Tuning a minibinder against a YbaY family lipoprotein

The starting design was a helical minibinder of 82 residues, modelled with its third helix lying across strands of a YbaY family lipoprotein from Halocynthiibacter.

Target sequence: MYRIIAFLVASLAFASASISEELCVAGVCQVEVQFDTGSTEPLPEDAQAYVQLLDVSLMDVAAAPIAGKRIAVSELPMTIDLLFDPAVIDERFTYVATVEIISDRKRIYRNTQSYPVLTKGAQKSVSVMLDAMQ

Starting binder: MSLEEAVRKYAEEDTLESLYEAVEAAREAARKAKEENLPSEKLIFKFQVALNFAINSPGGTEENLKETAEALLKALEELKNS

Predicted starting complex, target first:
């Protein structure tokens, strides 16, 4: 029994070590963010996505933006790379990716679930589901 | 290149190359400020965040970055004189 438990723990540790390495170029790293609405309705022609990396570590404090990108959106799902200097990341902190889709200066979609990235075992790639604004 | 030199170069040239040079200079300045417990550390961090927005925006939405760069240079000069 004891030897069997030890082998299972070792096997799980090896599987965890197979997580892909962070992609960085010239000291700037990226988070890959894919997003989709799950709807077949076409987006407005002026639709733009606002993708952010947020620090959400402090309770009862507004999330602090760390990086952001605004880009035109014509088809979904869409994938973008959000660039950042890794020196601003503290491994003790909690970071999330967020996506909003804006048309006519109004949010028409946003994520309502949390998508952790980068730290505390979170990945460097996320798939974000967006919900329609009421 | 010093942080002051890189920030002035970026403010004058407004090129992707000078922007990445400013990222590298700010990273080094942040590392040094943390190691030496300098009061400028938080202002340098704010500048690093502004650079993260600038590197994602081709053609630059640099209005906040330019204001942050000028504030950083002023704050560093004030700290040298104290």

On that helix, Phe53 rested on target Pro65, Ala67 and Gly68, Ile55 met target Val28, Leu83 and Phe84, and Asn52 and Asn56 hydrogen-bonded to the target's backbone. From the second helix, Arg27 formed a salt bridge with target Asp85.

All structures and binding outcomes here were computed, not measured. Each candidate added binder mutations to the best design so far, called the parent.

The first candidate, with leucine in place of Phe53, glutamate in place of Ile55 and aspartate in place of Asn56, was a large predicted regression. No reliable pose emerged. Putting charge where Ile55 had met nonpolar target side chains may have been costly.

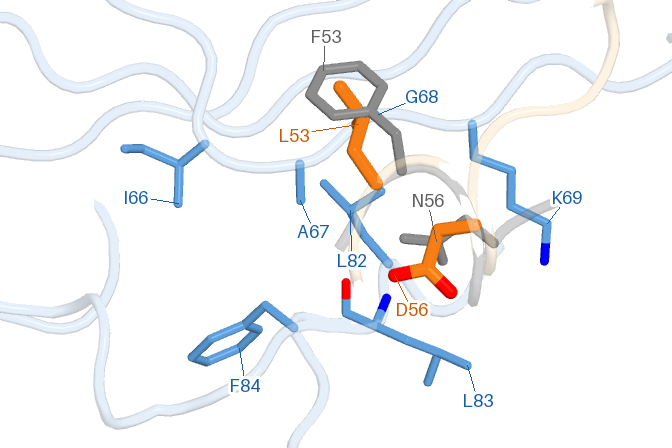
Leu53 and Asp56 overlaid on the parent's pose near target Gly68 and Leu83, with old side chains gray, new ones orange and target residues blue. These views use one predicted model apiece and draw its polar contacts as dashes; the discussion ignores those that don't recur across predictions.

With tyrosine in place of Arg27, alanine in place of Val49 and aspartate in place of Asn52, predicted affinity fell sharply. The model could not place this binder confidently. Tyrosine could not supply the salt bridge, and aspartate may have repelled target Asp85.

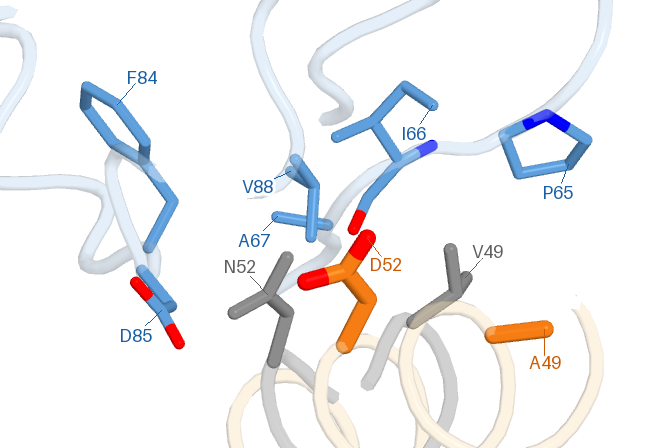
Asp52 and Ala49 overlaid on the parent's pose near target Ile66 and Asp85.

Aspartate in place of Asn52, tyrosine in place of Phe53 and arginine in place of Asn56 were predicted to reduce binding greatly. The pose was again uncertain. Unlike asparagine, charged aspartate cannot donate a side-chain hydrogen bond to a backbone carbonyl, a possible cause.

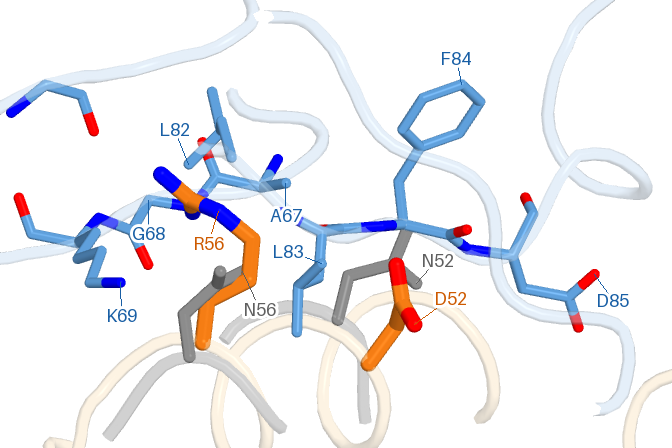
Arg56 and Asp52 overlaid on the parent's pose near target Leu83 and Asp85.

In predicted binding, methionine in place of Val23, with arginine in place of both Phe45 and Asn56, was a long step backward. No dependable pose formed. The arginines may have been ill suited to sites beside target Val88 and Lys69.

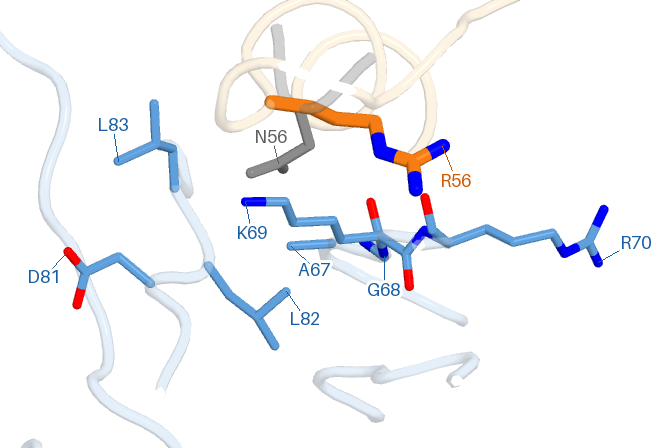
Arg56 near target Gly68, Lys69 and Leu83.

Arginine in place of Lys34 and alanine in place of Leu76 gave a predicted improvement, and this candidate became the parent. Neither position touched the target steadily, so any effect was presumably indirect. Elsewhere, Asn56 and Pro58 gained backbone hydrogen bonds to target Lys69.

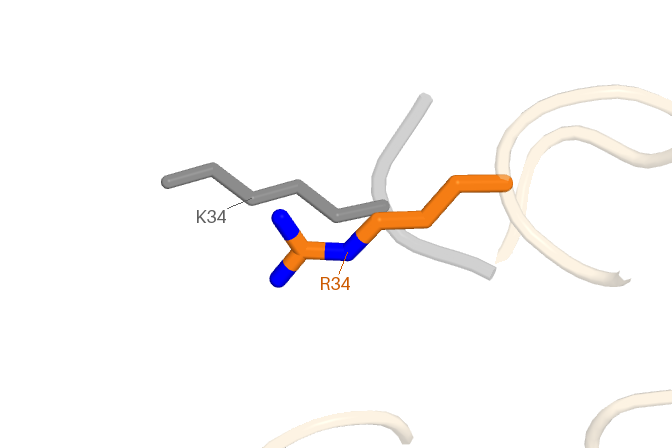
Arg34, with the old binder overlaid on the new pose and no target residue close enough to draw.

With arginine in place of Glu13, glutamate in place of Asp14 and histidine in place of Gln48, predicted affinity dropped steeply. Position 48 traded packing on target Val88 for contact with target Ala87 and a hydrogen bond to target Asp85. The other two stayed clear of the interface, while Asn64 lost its hydrogen bond to target Arg70's backbone.

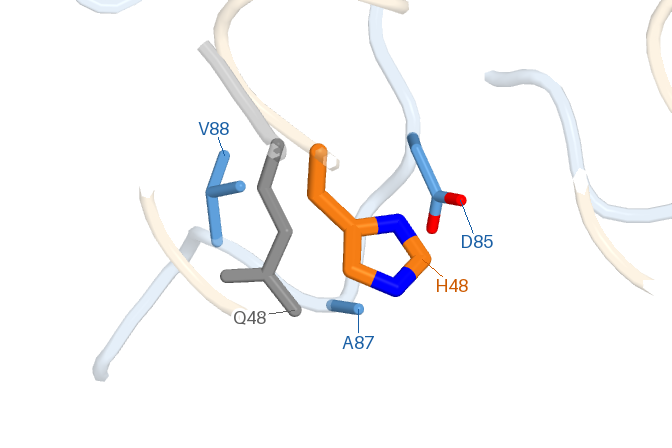
His48 near target Asp85, Ala87 and Val88.

Threonine in place of Asp14 and aspartate in place of Gly60 were predicted to reduce binding. Asp60 made a new salt bridge with target Arg70, but Tyr20, Phe53 and Asn56 each lost a packing partner. Replacing a flexible glycine may have strained the loop.

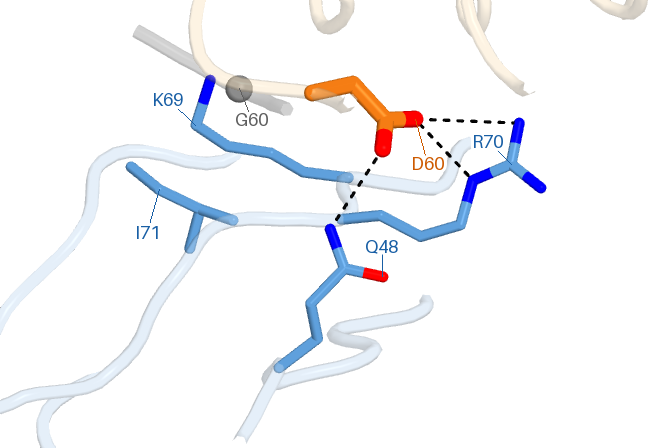
Asp60 near target Lys69, Arg70 and Ile71.

In predicted binding, arginine in place of Gln48, serine in place of Asn56 and tyrosine in place of Pro58 were a step forward, and all were kept. The smaller Ser56 hydrogen-bonded to the backbone of target Gly68 instead of target Leu83, while Tyr58 packed on that leucine and retained the bond to target Lys69. Arg48 only grazed the target. Serine and tyrosine may have complemented each other, but neither was tested alone.

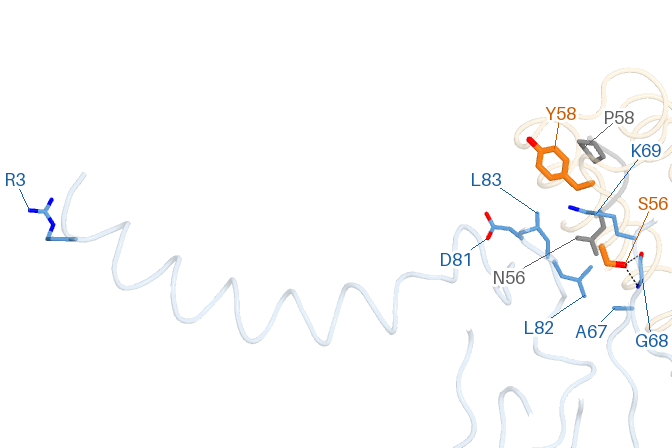
Ser56 and Tyr58 near target Gly68, Lys69 and Leu83.

Glutamate in place of Ala30, valine in place of Leu51 and serine in place of Asn52 brought a predicted improvement and made the new parent. Ser52 preserved the hydrogen bonds to the backbone of target Ile66 and Asp85, and Ile55 regained target Val28. Glu30 and Val51 made little or no contact. A shorter side chain may have let the helix settle more snugly.

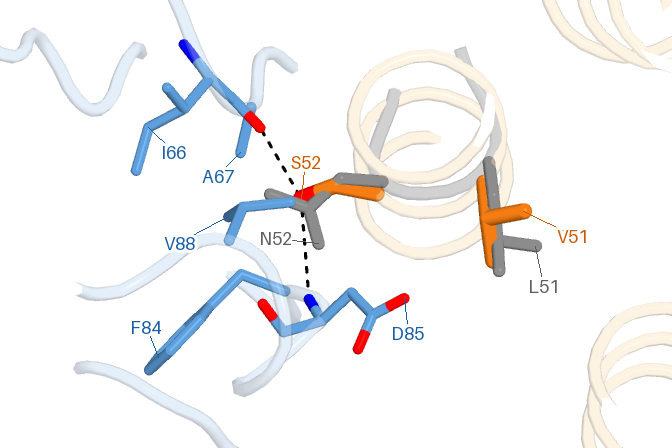
Ser52 and Val51 near target Ile66, Phe84 and Asp85.

With tyrosine in place of Phe53, alanine in place of Ser56 and lysine in place of Glu67, predicted affinity went far down. Tyr53 kept its packing and added a hydrogen bond to target Gln52. However, alanine lacked the hydroxyl that had bonded to target Gly68, and lysine replaced the salt bridge to target Arg70 with a like charge.

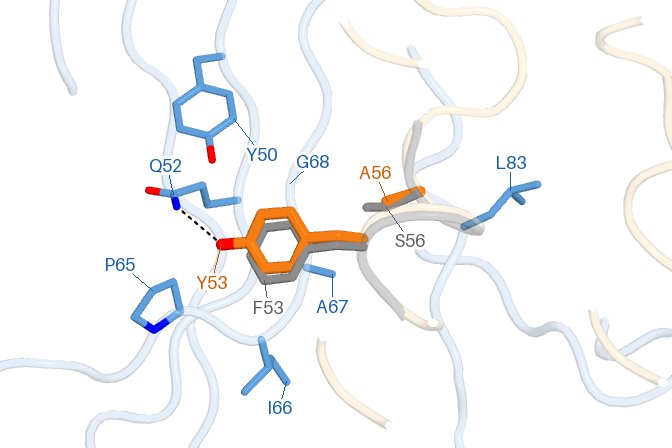
Tyr53 and Ala56 near target Gln52, Ala67 and Gly68.

Alanine in place of Leu19, methionine in place of Phe45 and tryptophan in place of Phe53 were predicted to reduce binding severely. Met45 still met target Val88, Ala19 lost a marginal contact, and Trp53 reached further, to target Tyr50 and Gln52. These contacts did not explain the loss.

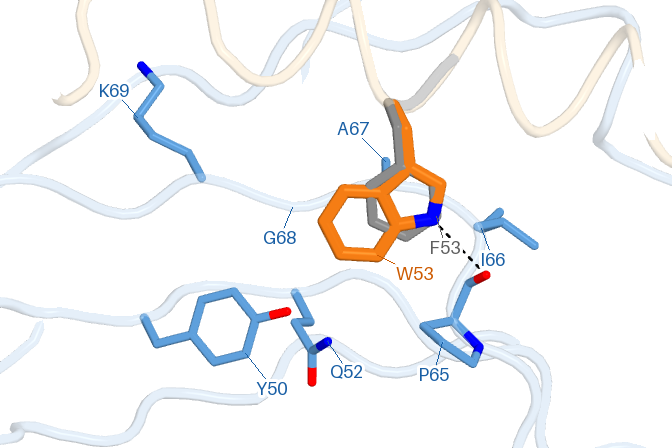
Trp53 near target Tyr50, Gln52 and Pro65.

In predicted binding, tyrosine in place of Arg27 and valine in place of Phe53 were a step backward. Tyr27 hydrogen-bonded to target Asp85 but gave up the salt bridge and the bond to target Gly27's backbone. Val53 reached only target Ile66. Either loss could have mattered.

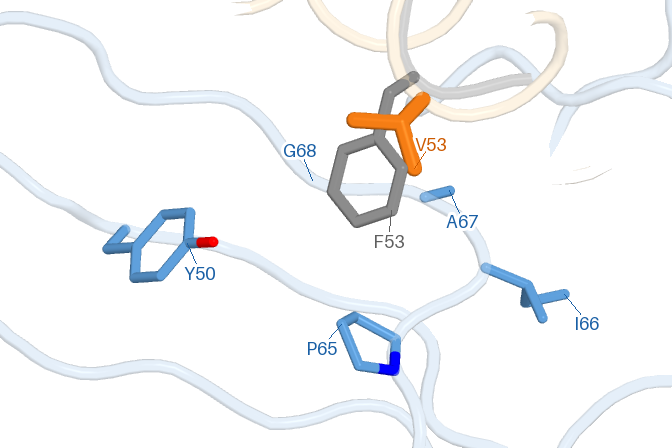
Val53 near target Pro65, Ile66 and Gly68.

Leucine in place of Phe53 and threonine in place of Asn64 made essentially no predicted difference, so the parent stayed. Leu53 covered only target Ile66 and Ala67, and both Thr64 and Glu67 lacked the earlier bonds to target Arg70. Leucine was thus tolerable here, suggesting that its companions caused the first candidate's decline.

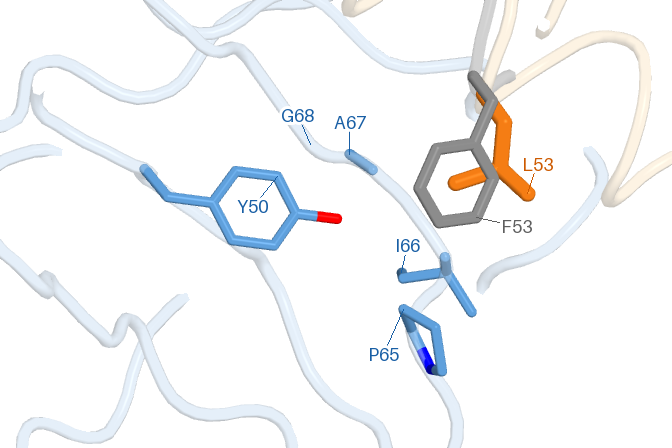
Leu53 near target Ile66, Ala67 and Gly68.

With asparagine in place of Tyr20 and histidine in place of Ser56, predicted affinity plunged. Asn20 abandoned the ring's packing on target Val25, Ala26 and Val28. His56 touched more of the target but bonded to the backbone of target Leu83 instead of Gly68. Lost nonpolar cover and crowding were both plausible causes.

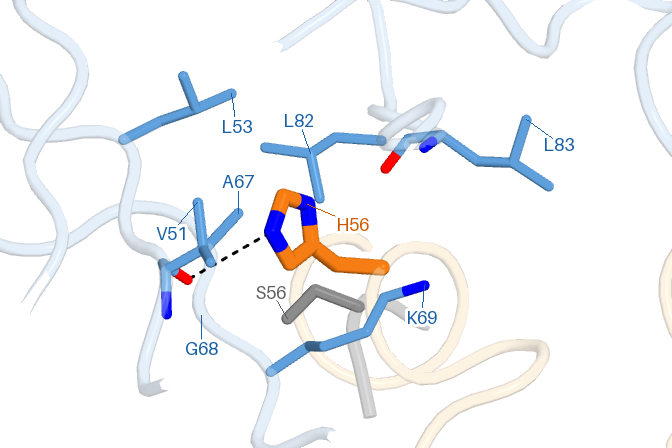
His56 near target Gly68, Lys69 and Leu83.

Phenylalanine in place of Leu19 and arginine in place of Phe53 were predicted to weaken binding greatly. Phe19 packed on target Leu83, but Arg53 found no steady partner. The binder shifted, and Ser52 lost its bonds to the target's backbone. The nonpolar patch around target Ile66 probably offered little to a charged group.

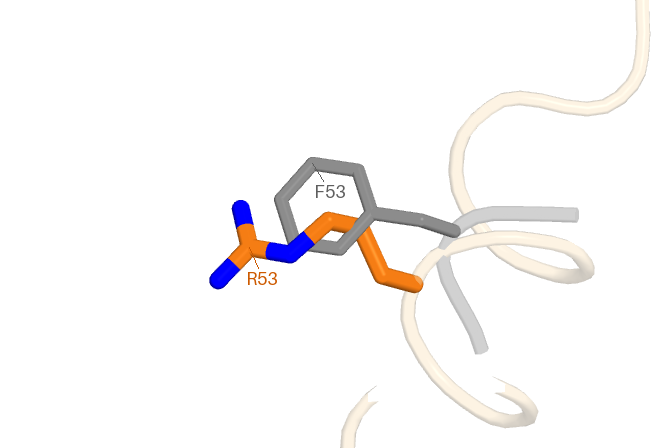
Arg53, with the old binder overlaid on the new pose and no target residue close enough to draw.

In predicted binding, leucine in place of Arg48 and serine in place of Glu67 were neither a gain nor a loss, and were not kept. Leu48 packed on target Ala87 as arginine had. Ser67 gave up the salt bridge to target Arg70, which therefore seemed dispensable.

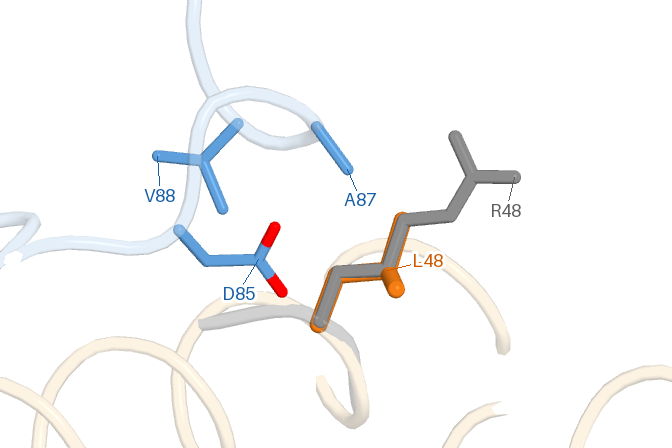
Leu48 near target Asp85, Ala87 and Val88.

Phenylalanine in place of Tyr20 and tyrosine in place of Phe45 yielded no clear predicted change, leaving the parent standing. Both rings kept their partners, the loop around target Ala26 and target Val88 respectively. The rings apparently mattered more than a hydroxyl.

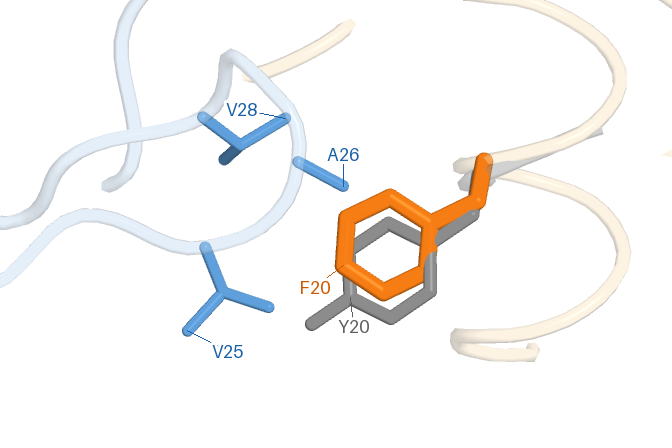
Phe20 near target Val25, Ala26 and Val28.

With glutamine in place of Arg48 and alanine in place of Glu63, predicted affinity stayed about level, and the parent was retained. Gln48 still packed on target Ala87. Ala63 lost a faint contact with target Arg70, and Glu67's salt bridge again disappeared at little apparent cost.

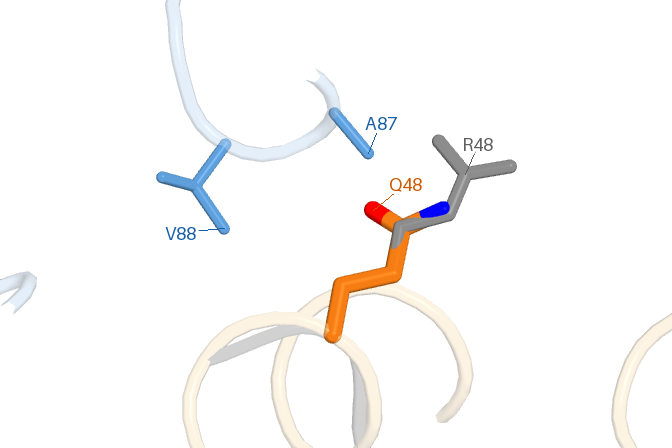
Gln48 near target Ala87 and Val88.

The best design overall carried Glu30, Arg34, Arg48, Val51, Ser52, Ser56, Tyr58 and Ala76. It was predicted to bind far better than the start, with a confidently modelled interface.

Final binder: MSLEEAVRKYAEEDTLESLYEAVEAAREAERKAREENLPSEKLIFKFRVAVSFAISSYGGTEENLKETAEALLKAAEELKNS

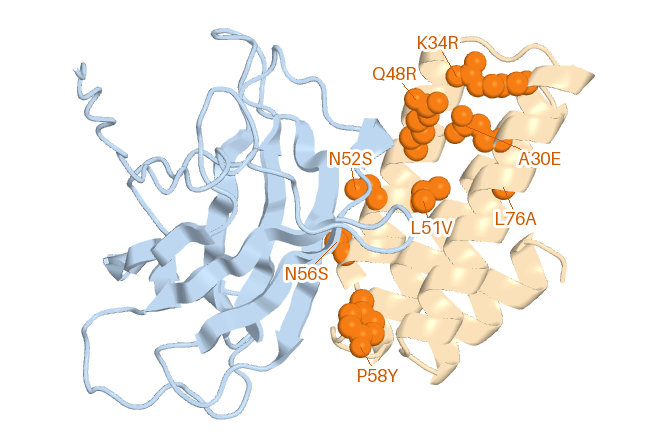
The final complex, with the target pale blue, the binder pale orange and side chains that differ from the start as orange spheres.

The predictions favored small hydrogen-bonding side chains against this target's backbone, with nonpolar packing around them. On the binder, that meant serine at 52 and 56, phenylalanine or leucine at 53, and isoleucine at 55. They also favored tyrosine at 58 over target Leu83, aromatic rings at 20 and 45, and arginine at 27 facing target Asp85. Position 48 accepted arginine, leucine or glutamine, and the side-chain bonds to target Arg70 seemed optional.

Since mutations came in groups, the warnings are inferences. The predictions argued against charge at 45, 52, 53, 55 and 56, against tyrosine, tryptophan or valine at 53, and against alanine or histidine at 56. Extra contacts alone were no guarantee of better predicted binding.